Designing a nanobody against a Bacillota phosphoglycolate phosphatase

The target is the chromosomal phosphoglycolate phosphatase from Bacillota.

Target sequence: MNIDSIIFDLDGTLWDSTEGVLESWNQTMEKFSEIRKELTVEDIKGVMGLTIEDIAVKLFPDLDDRQRLNIIKQCCEDECKLLEVKGGVLFPKLEEVLKELSKKYKLFIVSNCQCGYIEAFFKAHKLEEYFVDFENPGRTGLTKGENIKLVMERNNLKSSIYVGDTAGDQKAAKVAGIPFIYARYGFGEVNEYDYIMDSFEELLEIV

Starting nanobody, numbered sequentially along the chain: QVQLQESGGGLVQPGGSLRLSCAASGTIVSLTSMGWYRQAPGKERELVASIMRGGTILYAESVEGRFTISRDNVKNTLYLQMNSLKPEDTAMYYCRDKLKMSWGQGTQVTVSS

Here is the predicted structure of the unmutated complex.
């Protein structure tokens, strides 16, 4: 394959943060009297990869937009604090694969998260050395596809591939005009992809 | 192509300070992701500090609070201010342009006990 760079989604592609996110969000929501339901693992898995606005609508359909955004913003702030200490669950052989890939390719993260989340991943797992740049809508206000294009442009990337686990990731890759590798071990179901992998280690055979 | 030239290393006593410089040409330090790495004898090269293109600064846990990475866009130079130096900081220090995948030649830092 003739590429110079690999751009990754985060949740469901590099790590599973479900337990930490769930713990953090339930603790935060105890502070809000308008909340009467405790979130489940299934609730968190069902929103992984969505924008913060879409997550808020899906999880709190009975609240107004101001209430939704206030709660979810606090959840995102508190989760970064917890995750930078606790970490998530890295998919098997993650660092070994990243180390090998970084010898041949420039590596990037583009994720639908708020500011601080990707930094928490780096700090908890000490993985920042393998990556050149990253982006998220919390900093740019742009869609995932637009952020992929932005990262490619500002880093002068000639031929990139996107790795993700949800239909939103596939659509983002299509918007950016680059091939998509479906991480089937993640959270979503995707019916359209250029390549598929059932473990992160398989990426070494694909690229 | 990209040339990175480190300077400022030397011999220093524990608790002392050094400032490393990395003069860059063929790249612009403010428009790329830069890092300082070090390699002690018999060990693998490790990240010490990085400043990504977007301005995010990350430090290895072992140097956080003691080292400061910065850049001067006018001089096109990357810096590493190293304070409260310990014998464990003894290593060859390398500047890297992470986007261009380019390394400097290194500058030796020796902290004598």
């Amino acid at each position: 394959m003739n590429i110079d760079s690999i751009i990754f989604d985060l949740d469901g592609t590099l790590w599973d943060s479900t337990e930490g996110v769930l713990e953090s969000w339930n603790q935060t929501m105890e502070k809000f009297s308008e909340i009467r339901k405790e979130l489940t693992v299934e609730d968190i898995k069902g929103v992984m990869g969505l924008t913060i606005e879409d997550i808020a609508v899906k999880l709190f359909p009975d609240l107004d937009d101001r209430q939704r955004l206030n709660i979810i913003k606090q959840c995102c702030e508190d989760e970064c604090k917890l995750l930078e200490v606790k970490g998530g669950v890295l998919f098997p052989k993650l660092e070994e694969v990243l180390k090998e890939l970084s010898k041949k390719y420039k590596l990037f993260i583009v994720s639908n998260c708020q500011c601080g989340y990707i930094e928490a991943f780096f700090k908890a797992h000490k993985l920042e050395e393998y990556f050149v740049d990253f982006e998220n809508p919390g900093r740019t206000g742009l869609t995932k596809g637009e952020n992929i294009k932005l990262v490619m442009e500002r880093n002068n990337l000639k031929s990139s591939i996107y790795v993700g686990d949800t239909a939103g990731d596939q659509k983002a890759a299509k918007v950016a005009g680059i091939p998509f590798i479906y991480a089937r071990y993640g959270f979503g179901e995707v019916n359209e992809y250029d390549y598929i992998m059932d473990s992160f280690e398989e990426l070494l055979e694909i690229v | 192509q990209v040339q990175l030239q480190e300077s400022g290393g030397g011999l220093v006593q524990p608790g002392g300070s050094l400032r490393l410089s990395c003069a860059a040409s063929g790249t612009i330090v403010s428009l790329t992701s830069m890092g300082w790495y070090r390699q002690a004898p018999g060990k693998e090269r490790e990240l010490v500090a990085s400043i990504m293109r977007g301005g995010t600064i990350l430090y290895a846990e072992s140097v956080e609070g003691r080292f400061t990475i910065s850049r001067d866009n006018v001089k096109n130079t990357l810096y590493l201010q190293m304070n409260s130096l310990k014998p464990e900081d003894t290593a060859m220090y390398y500047c890297r342009d992470k986007l261009k995948m380019s390394w400097g030649q290194g500058t030796q830092v020796t902290v004598s006990s």

Nothing here is measured in the lab: every structure and every effect on binding is a computational prediction.

Round 1. With K98R in the binder's CDR3 loop, predicted affinity decreases relative to the starting design, our first parent sequence. The swap keeps the positive charge but trades lysine's compact amine for arginine's broad, flat guanidinium group. Neither version can be placed reliably on the target, so contacts cannot explain the difference. Lys98 stays.

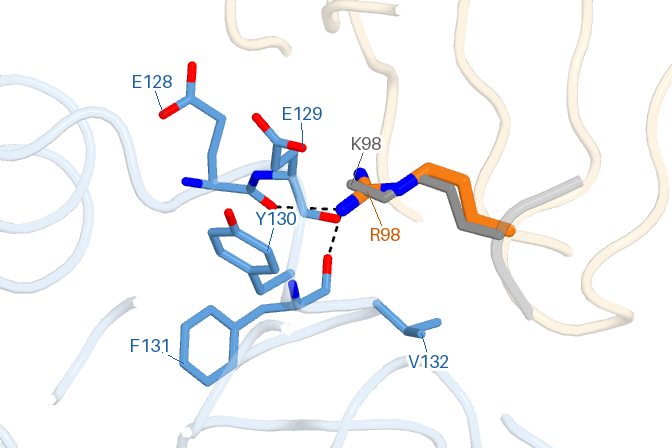
K98R near target residues Glu128, Phe131 and Val132, with the old side chain in gray, the new one in orange and the target's residues in blue. Throughout, dashed lines are the polar contacts of just the one model drawn; the description keeps to bonds found in a majority of the models.

Round 2. Next comes S50G+L58I, both in CDR2, and the predicted outcome is a loss of affinity. Glycine removes a hydroxyl and loosens the backbone, while isoleucine moves a branch closer to the main chain. The binding geometry is uncertain both before and after, and neither swap can be singled out. The parent sequence keeps Ser50 and Leu58.

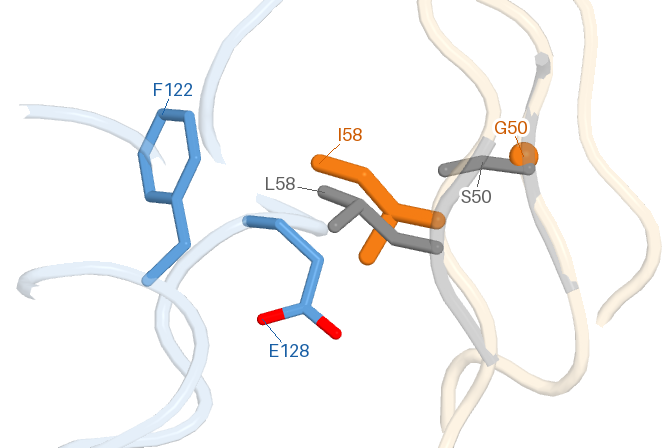
S50G+L58I, shown with target residues Phe122 and Glu128.

Round 3. Against the target, the G54H form is predicted to perform better than the parent sequence. The nanobody now has a well-defined place to sit. His54 in CDR2 hydrogen bonds to the target's Asp133 and to the backbone of Phe134, and rests against Phe134 and Arg139. Histidine offers both polar nitrogens and a flat face where glycine has no side chain, which plausibly anchors CDR2 to this target loop. G54H is carried forward.

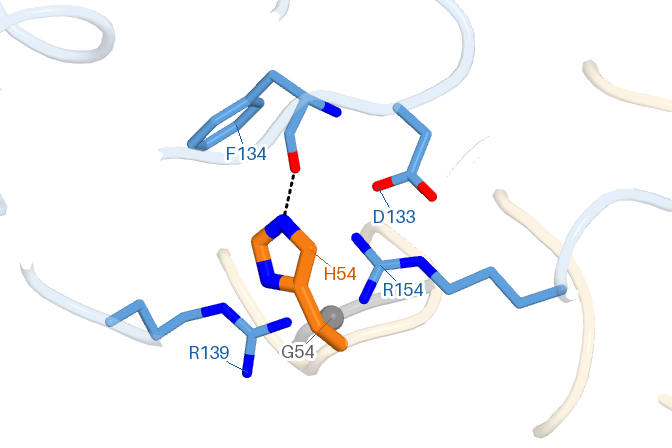
G54H, shown with target residues Asp133, Phe134, Arg139 and Arg154.

Round 4. For the T56A variant, predicted binding persists essentially unchanged. Thr56 in CDR2 lies against the target's Phe134, and the smaller alanine does too. This suggests that threonine's hydroxyl and extra methyl add little in this design. With nothing gained, Thr56 stays.

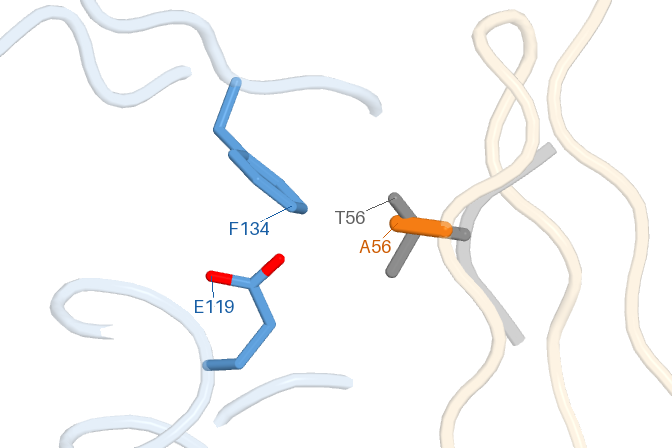
T56A, shown with target residues Glu119 and Phe134.

Round 5. Following L99I, modelled affinity decreases sharply from that of the parent sequence. Leu99 in CDR3 nestles among the target's Lys106, Val132 and Asn155, where a strand, a loop and a helix meet. With isoleucine there, the nanobody no longer docks convincingly. The two side chains have the same size and similar greasiness, so the likely issue is shape: a branch next to the backbone may fit this spot poorly. Leu99 is retained.

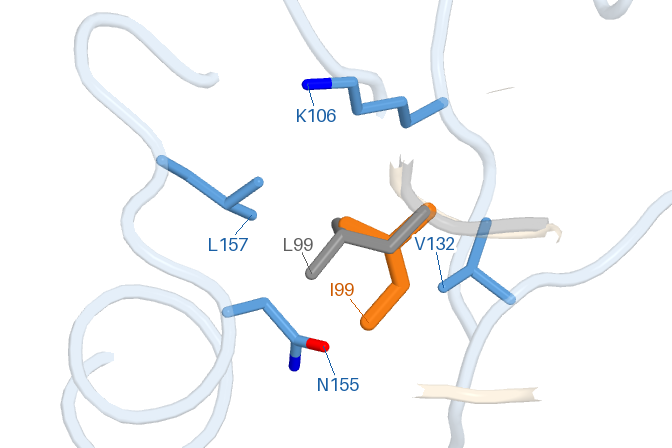
L99I laid onto the earlier design's pose, with target residues Lys106, Val132, Asn155 and Leu157.

Round 6. The swap is R53I, in CDR2, and the predicted outcome is a large gain of affinity. The binder's Arg53 hydrogen bonds to the backbone of the target's Arg154, but also holds its positive charge close to that arginine's. Ile53 gives up the hydrogen bond and still leans on Arg154, so relief from repulsion probably contributes. Contacts appear elsewhere too: the binder's Ser50 hydrogen bonds to target Glu128, its Met52 reaches the same glutamate, and its Arg96 bonds to the backbone of target Glu129. R53I joins G54H in the parent sequence.

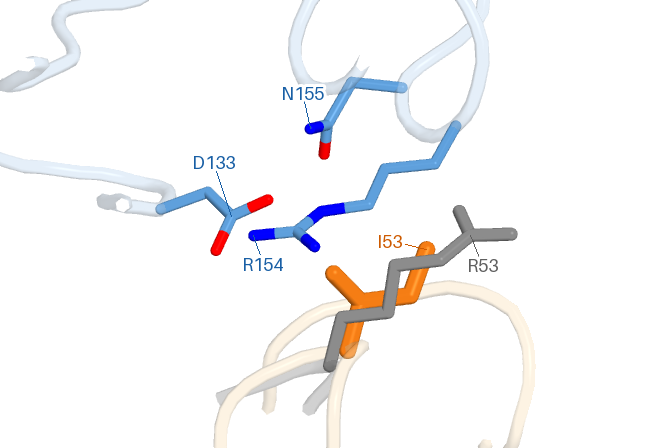
R53I, shown with target residues Asp133, Arg154 and Asn155.

Round 7. The R96S+M101E form is expected to perform far worse than the parent sequence. In CDR3, Ser96 loses arginine's hydrogen bond to the target's Glu129 backbone, while position 101 only grazes the target as either methionine or glutamate. The target's Glu128 also loses its links to binder Ser50 and Met52 and its salt bridge with binder Lys98. New contacts, from binder Leu47 to target Glu129 and binder Glu61 to target Lys126, apparently cannot compensate. The two swaps' effects cannot be separated, and both are dropped.

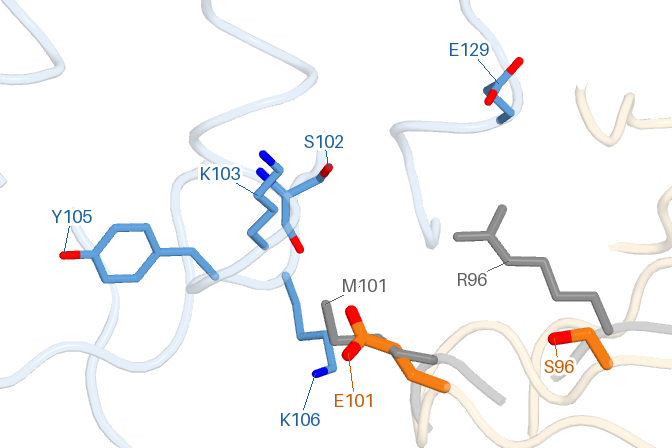
R96S+M101E, shown with target residues Ser102, Lys103, Lys106 and Glu129.

Round 8. For the M52T variant, computed binding deteriorates severely. Met52 in CDR2 spans the target's Glu128 and Phe134, whereas the shorter threonine reaches only Phe134. The binder's His54 also stops pressing against that ring. Position 52 seems to need a larger, more hydrophobic side chain to fill this part of the interface, and the parent sequence keeps Met52.

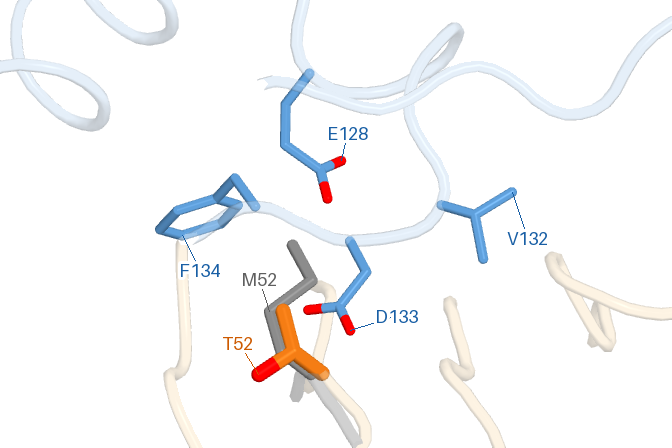
M52T, shown with target residues Glu128, Val132, Asp133 and Phe134.

Round 9. Predicted affinity following S33F+L99F falls far below that of the parent sequence. Before the swaps, Ser33 in CDR1 hydrogen bonds to the backbone of the target's Val132, which binder Leu99 also touches. Afterwards, no dependable binding geometry emerges. Phenylalanine cannot replace serine's hydrogen bond, and two rings may crowd this area, though either swap could be responsible. Neither is kept.

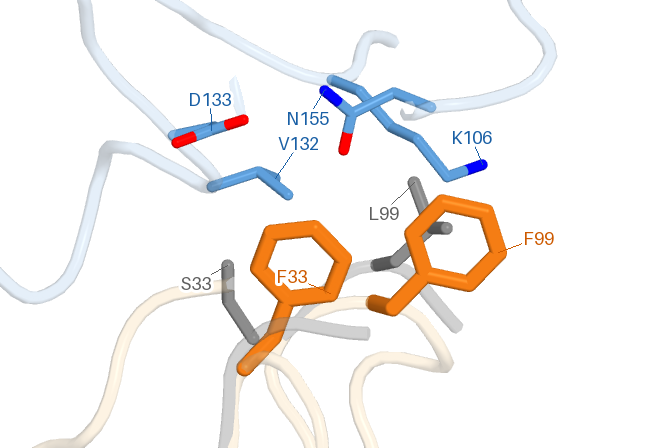
S33F+L99F, shown with target residues Lys106, Val132, Asp133 and Asn155.

Round 10. This round pairs L31E+H54L, and the prediction is a loss of affinity. Position 31 in CDR1 makes no lasting target contact in either form. Leu54 still touches the target's Arg139 and Arg154, but lacks histidine's hydrogen bonds to Asp133, Arg154 and the Phe134 backbone, along with its packing against Phe134. The three contacts gained in round 6 also vanish, while binder Glu44 and Glu61 form salt bridges with target Lys99 and Lys126, and binder Leu47 meets target Glu129. Losing histidine is a plausible cause, but it is not tested alone. Both swaps are set aside.

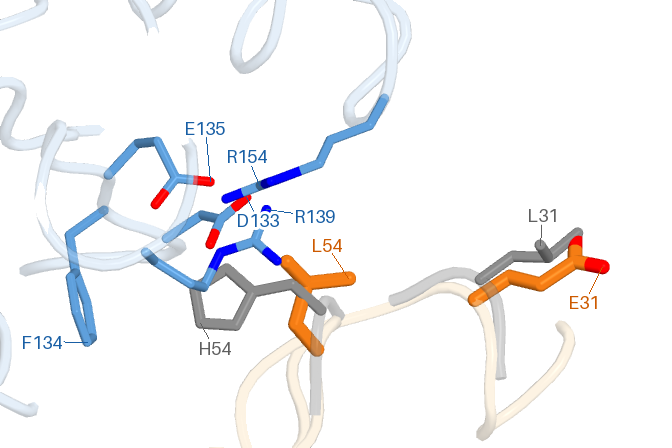
L31E+H54L, shown with target residues Asp133, Phe134, Arg139 and Arg154.

Round 11. The S33V+K98D form is modelled as performing far worse than the parent sequence. The binder's Lys98 hydrogen bonds to the backbone of target Glu128 and Phe131, forms a salt bridge with Glu128 and lies along Val132. Aspartate is shorter and would bring a negative charge toward that glutamate, while valine at 33 removes the hydroxyl suited to bonding with the Val132 backbone. Either change could explain why the variant has no clear docking position. The parent sequence is unchanged.

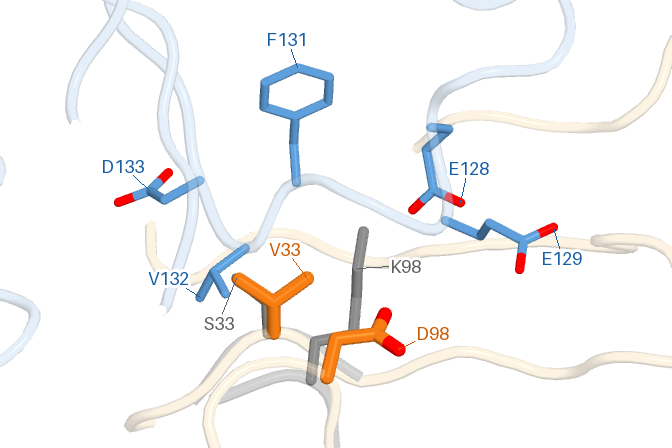
S33V+K98D laid onto the earlier design's pose, with target residues Glu128, Phe131 and Val132.

Round 12. For the I53H+H54I variant, binding is predicted to deteriorate greatly. The two CDR2 neighbours simply trade places. His53 still touches the target's Arg154, and Ile54 touches Arg139 and Arg154, but the hydrogen bonds from position 54 disappear and the relocated histidine does not rebuild them. Binder Met101 gains a contact with target Lys106, evidently to little avail. Placement seems to matter more than composition here, and the earlier order stays.

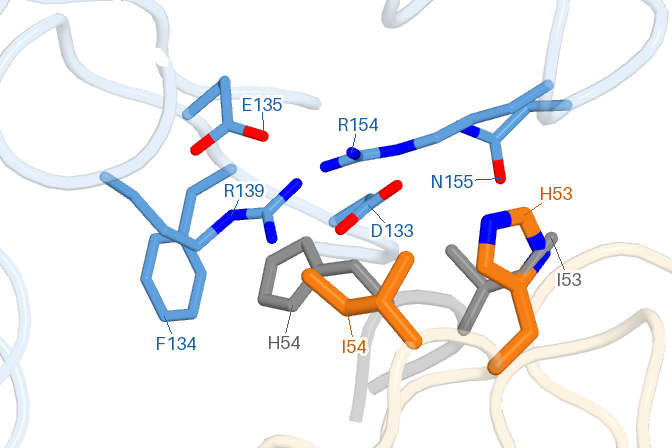
I53H+H54I, shown with target residues Asp133, Phe134, Arg139 and Arg154.

Round 13. With I53L+L99F, computed affinity decreases steeply relative to the parent sequence. The contacts do not explain this. Leu53 meets the target's Arg154 just as isoleucine does, and Phe99 keeps the target's Lys106, Val132 and Asn155 while adding Leu157. Binder Met101 also settles against Lys106. Touching more residues need not mean fitting better, and both swaps are discarded.

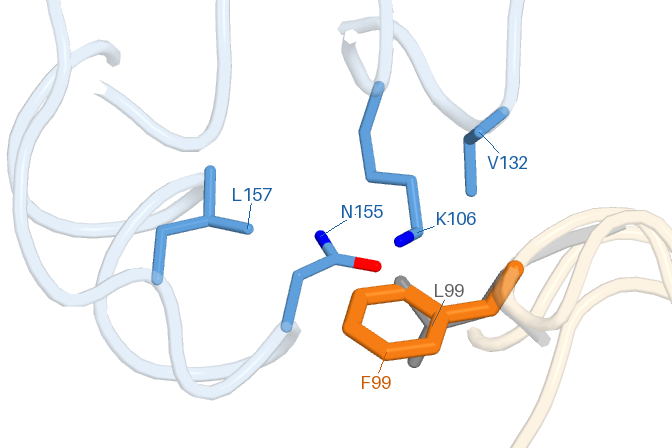
The L99F swap, shown with target residues Lys106, Val132, Asn155 and Leu157.

Round 14. K98T is tried alone, and the predicted outcome is a large loss of affinity. Threonine has neither the reach nor the charge that lets binder Lys98 engage the target's Glu128 and Phe131, and the variant cannot be positioned reliably. Since even arginine fares worse in the starting design, the site probably favors lysine's slender chain and terminal amine over positive charge in general. Lys98 remains.

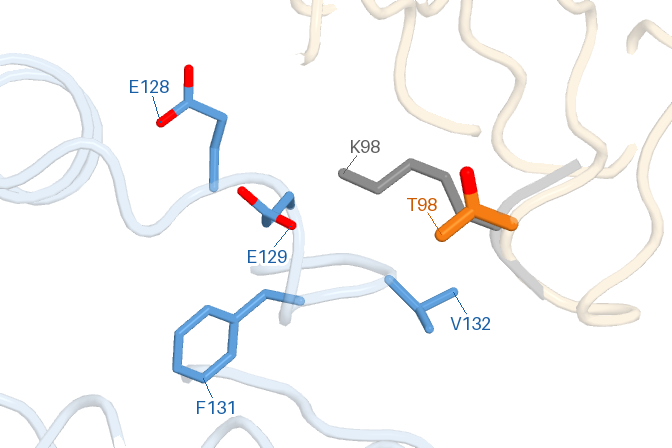
K98T, shown with target residues Glu128, Glu129, Phe131 and Val132.

Round 15. Against the target, the L31R+M52F form is expected to perform better than the parent sequence. Arg31, like the leucine it replaces, has no stable target partner. Phe52 keeps methionine's contact with the target's Phe134 and exchanges Glu128 for Val132, a more natural neighbour for a hydrophobic ring. Binder Leu47, Ile53 and Thr56 gain contacts with target Glu129, Asp133 and Glu119, respectively. Meanwhile, the binder gives up His54's hydrogen bond to Asp133, Arg96's to the Glu129 backbone, and Lys98's salt bridge with Glu128. Better packing may outweigh those losses, although a contribution from Arg31 cannot be excluded. Both swaps are carried forward.

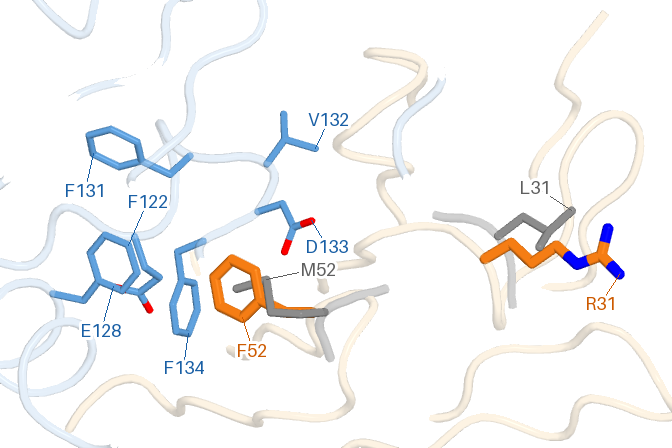
L31R+M52F, shown with target residues Phe122, Glu128, Val132 and Phe134.

Round 16. For the S33L variant, modelled binding deteriorates drastically. Leucine is bulkier than the binder's Ser33 and has no hydroxyl to offer the target's Val132 backbone, and no trustworthy arrangement of the complex remains. This echoes the phenylalanine and valine variants, now without a second swap to cloud the reading. Position 33 appears to need a small, polar side chain, so serine stays.

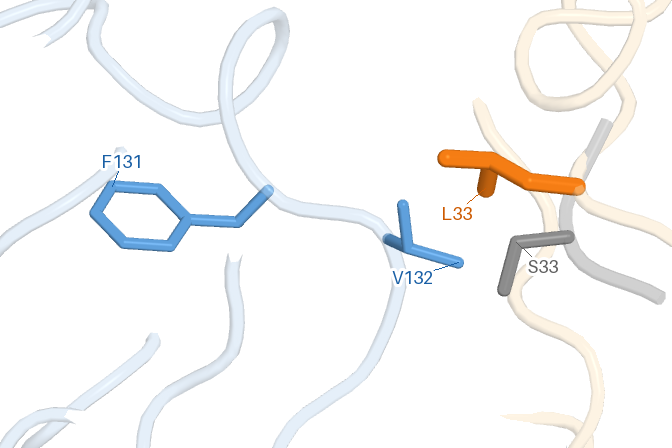
S33L, shown with target residues Phe131 and Val132.

Round 17. Following I53L+K98S, predicted affinity drops far below that of the parent sequence. Leu53 holds on to the target's Arg154 but loses Asp133. Ser98 touches the target's Val132 but lacks lysine's hydrogen bonds to the Glu128 and Phe131 backbone. Binder His54 regains its bond to Asp133 while losing the one to Phe134, and binder Arg96 recovers its bond to Glu129. The binder's Leu47 and Leu58 also part from target Glu129 and Glu119. Losing lysine fits the earlier rounds, but Leu53 may share the blame, and neither swap is kept.

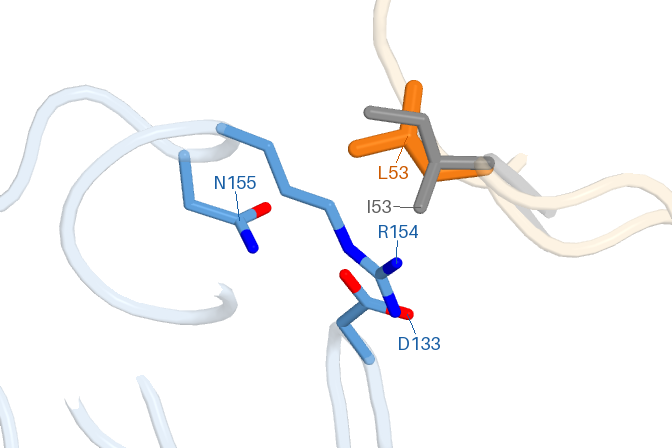
The I53L swap, shown with target residues Asp133, Arg154 and Asn155.

The best design overall comes from round 15. It carries L31R+M52F+R53I+G54H and is predicted to bind far better than the starting nanobody, through a confidently modelled interface.

Final sequence: QVQLQESGGGLVQPGGSLRLSCAASGTIVSRTSMGWYRQAPGKERELVASIFIHGTILYAESVEGRFTISRDNVKNTLYLQMNSLKPEDTAMYYCRDKLKMSWGQGTQVTVSS

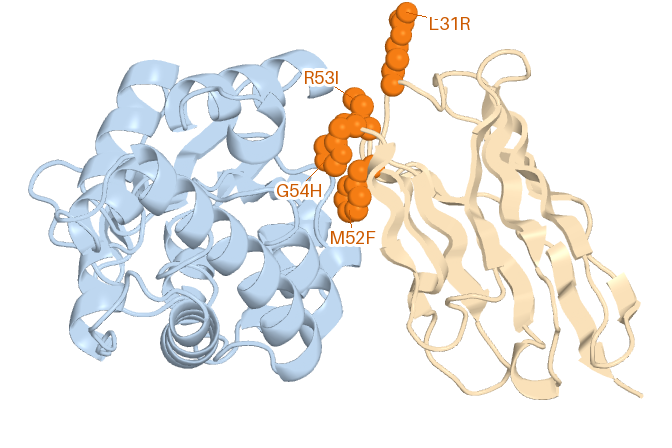
The whole final complex, with the target in pale blue, the binder in pale orange and the side chains that differ from the start as orange spheres.

So what does this target want from a binder? The predictions favor one that grips the exposed backbone between the target's Glu128 and Phe134. Three binder residues do this: a small serine at 33 bonds to Val132, a histidine at 54 to Phe134, and a long lysine at 98 to Glu128 and Phe131. These backbone bonds survive in the best design even as some bonds to acidic side chains are lost.

Around them, the predictions favor hydrophobic side chains of particular shapes. The binder does best with a large one at 52 against the target's Val132 and Phe134, isoleucine at 53 beside Arg154, and leucine at 99 among Lys106, Val132 and Asn155. Binder Leu47, Thr56 and Leu58 extend the packing, with alanine tolerated at 56 in an earlier design. Framework Glu64 adds a salt bridge to target Lys123, though its value is untested.

The changes to avoid, as far as predicted binding goes, are extra bulk at binder position 33, a short polar residue at 52, arginine at 53 next to the target's own arginine, and any of the tested replacements for Lys98 or Leu99. Aliphatic residues at 54 also fare poorly, although they appear only in paired swaps. Even a conservative change, such as leucine to isoleucine at 99, can carry a large predicted cost on this surface.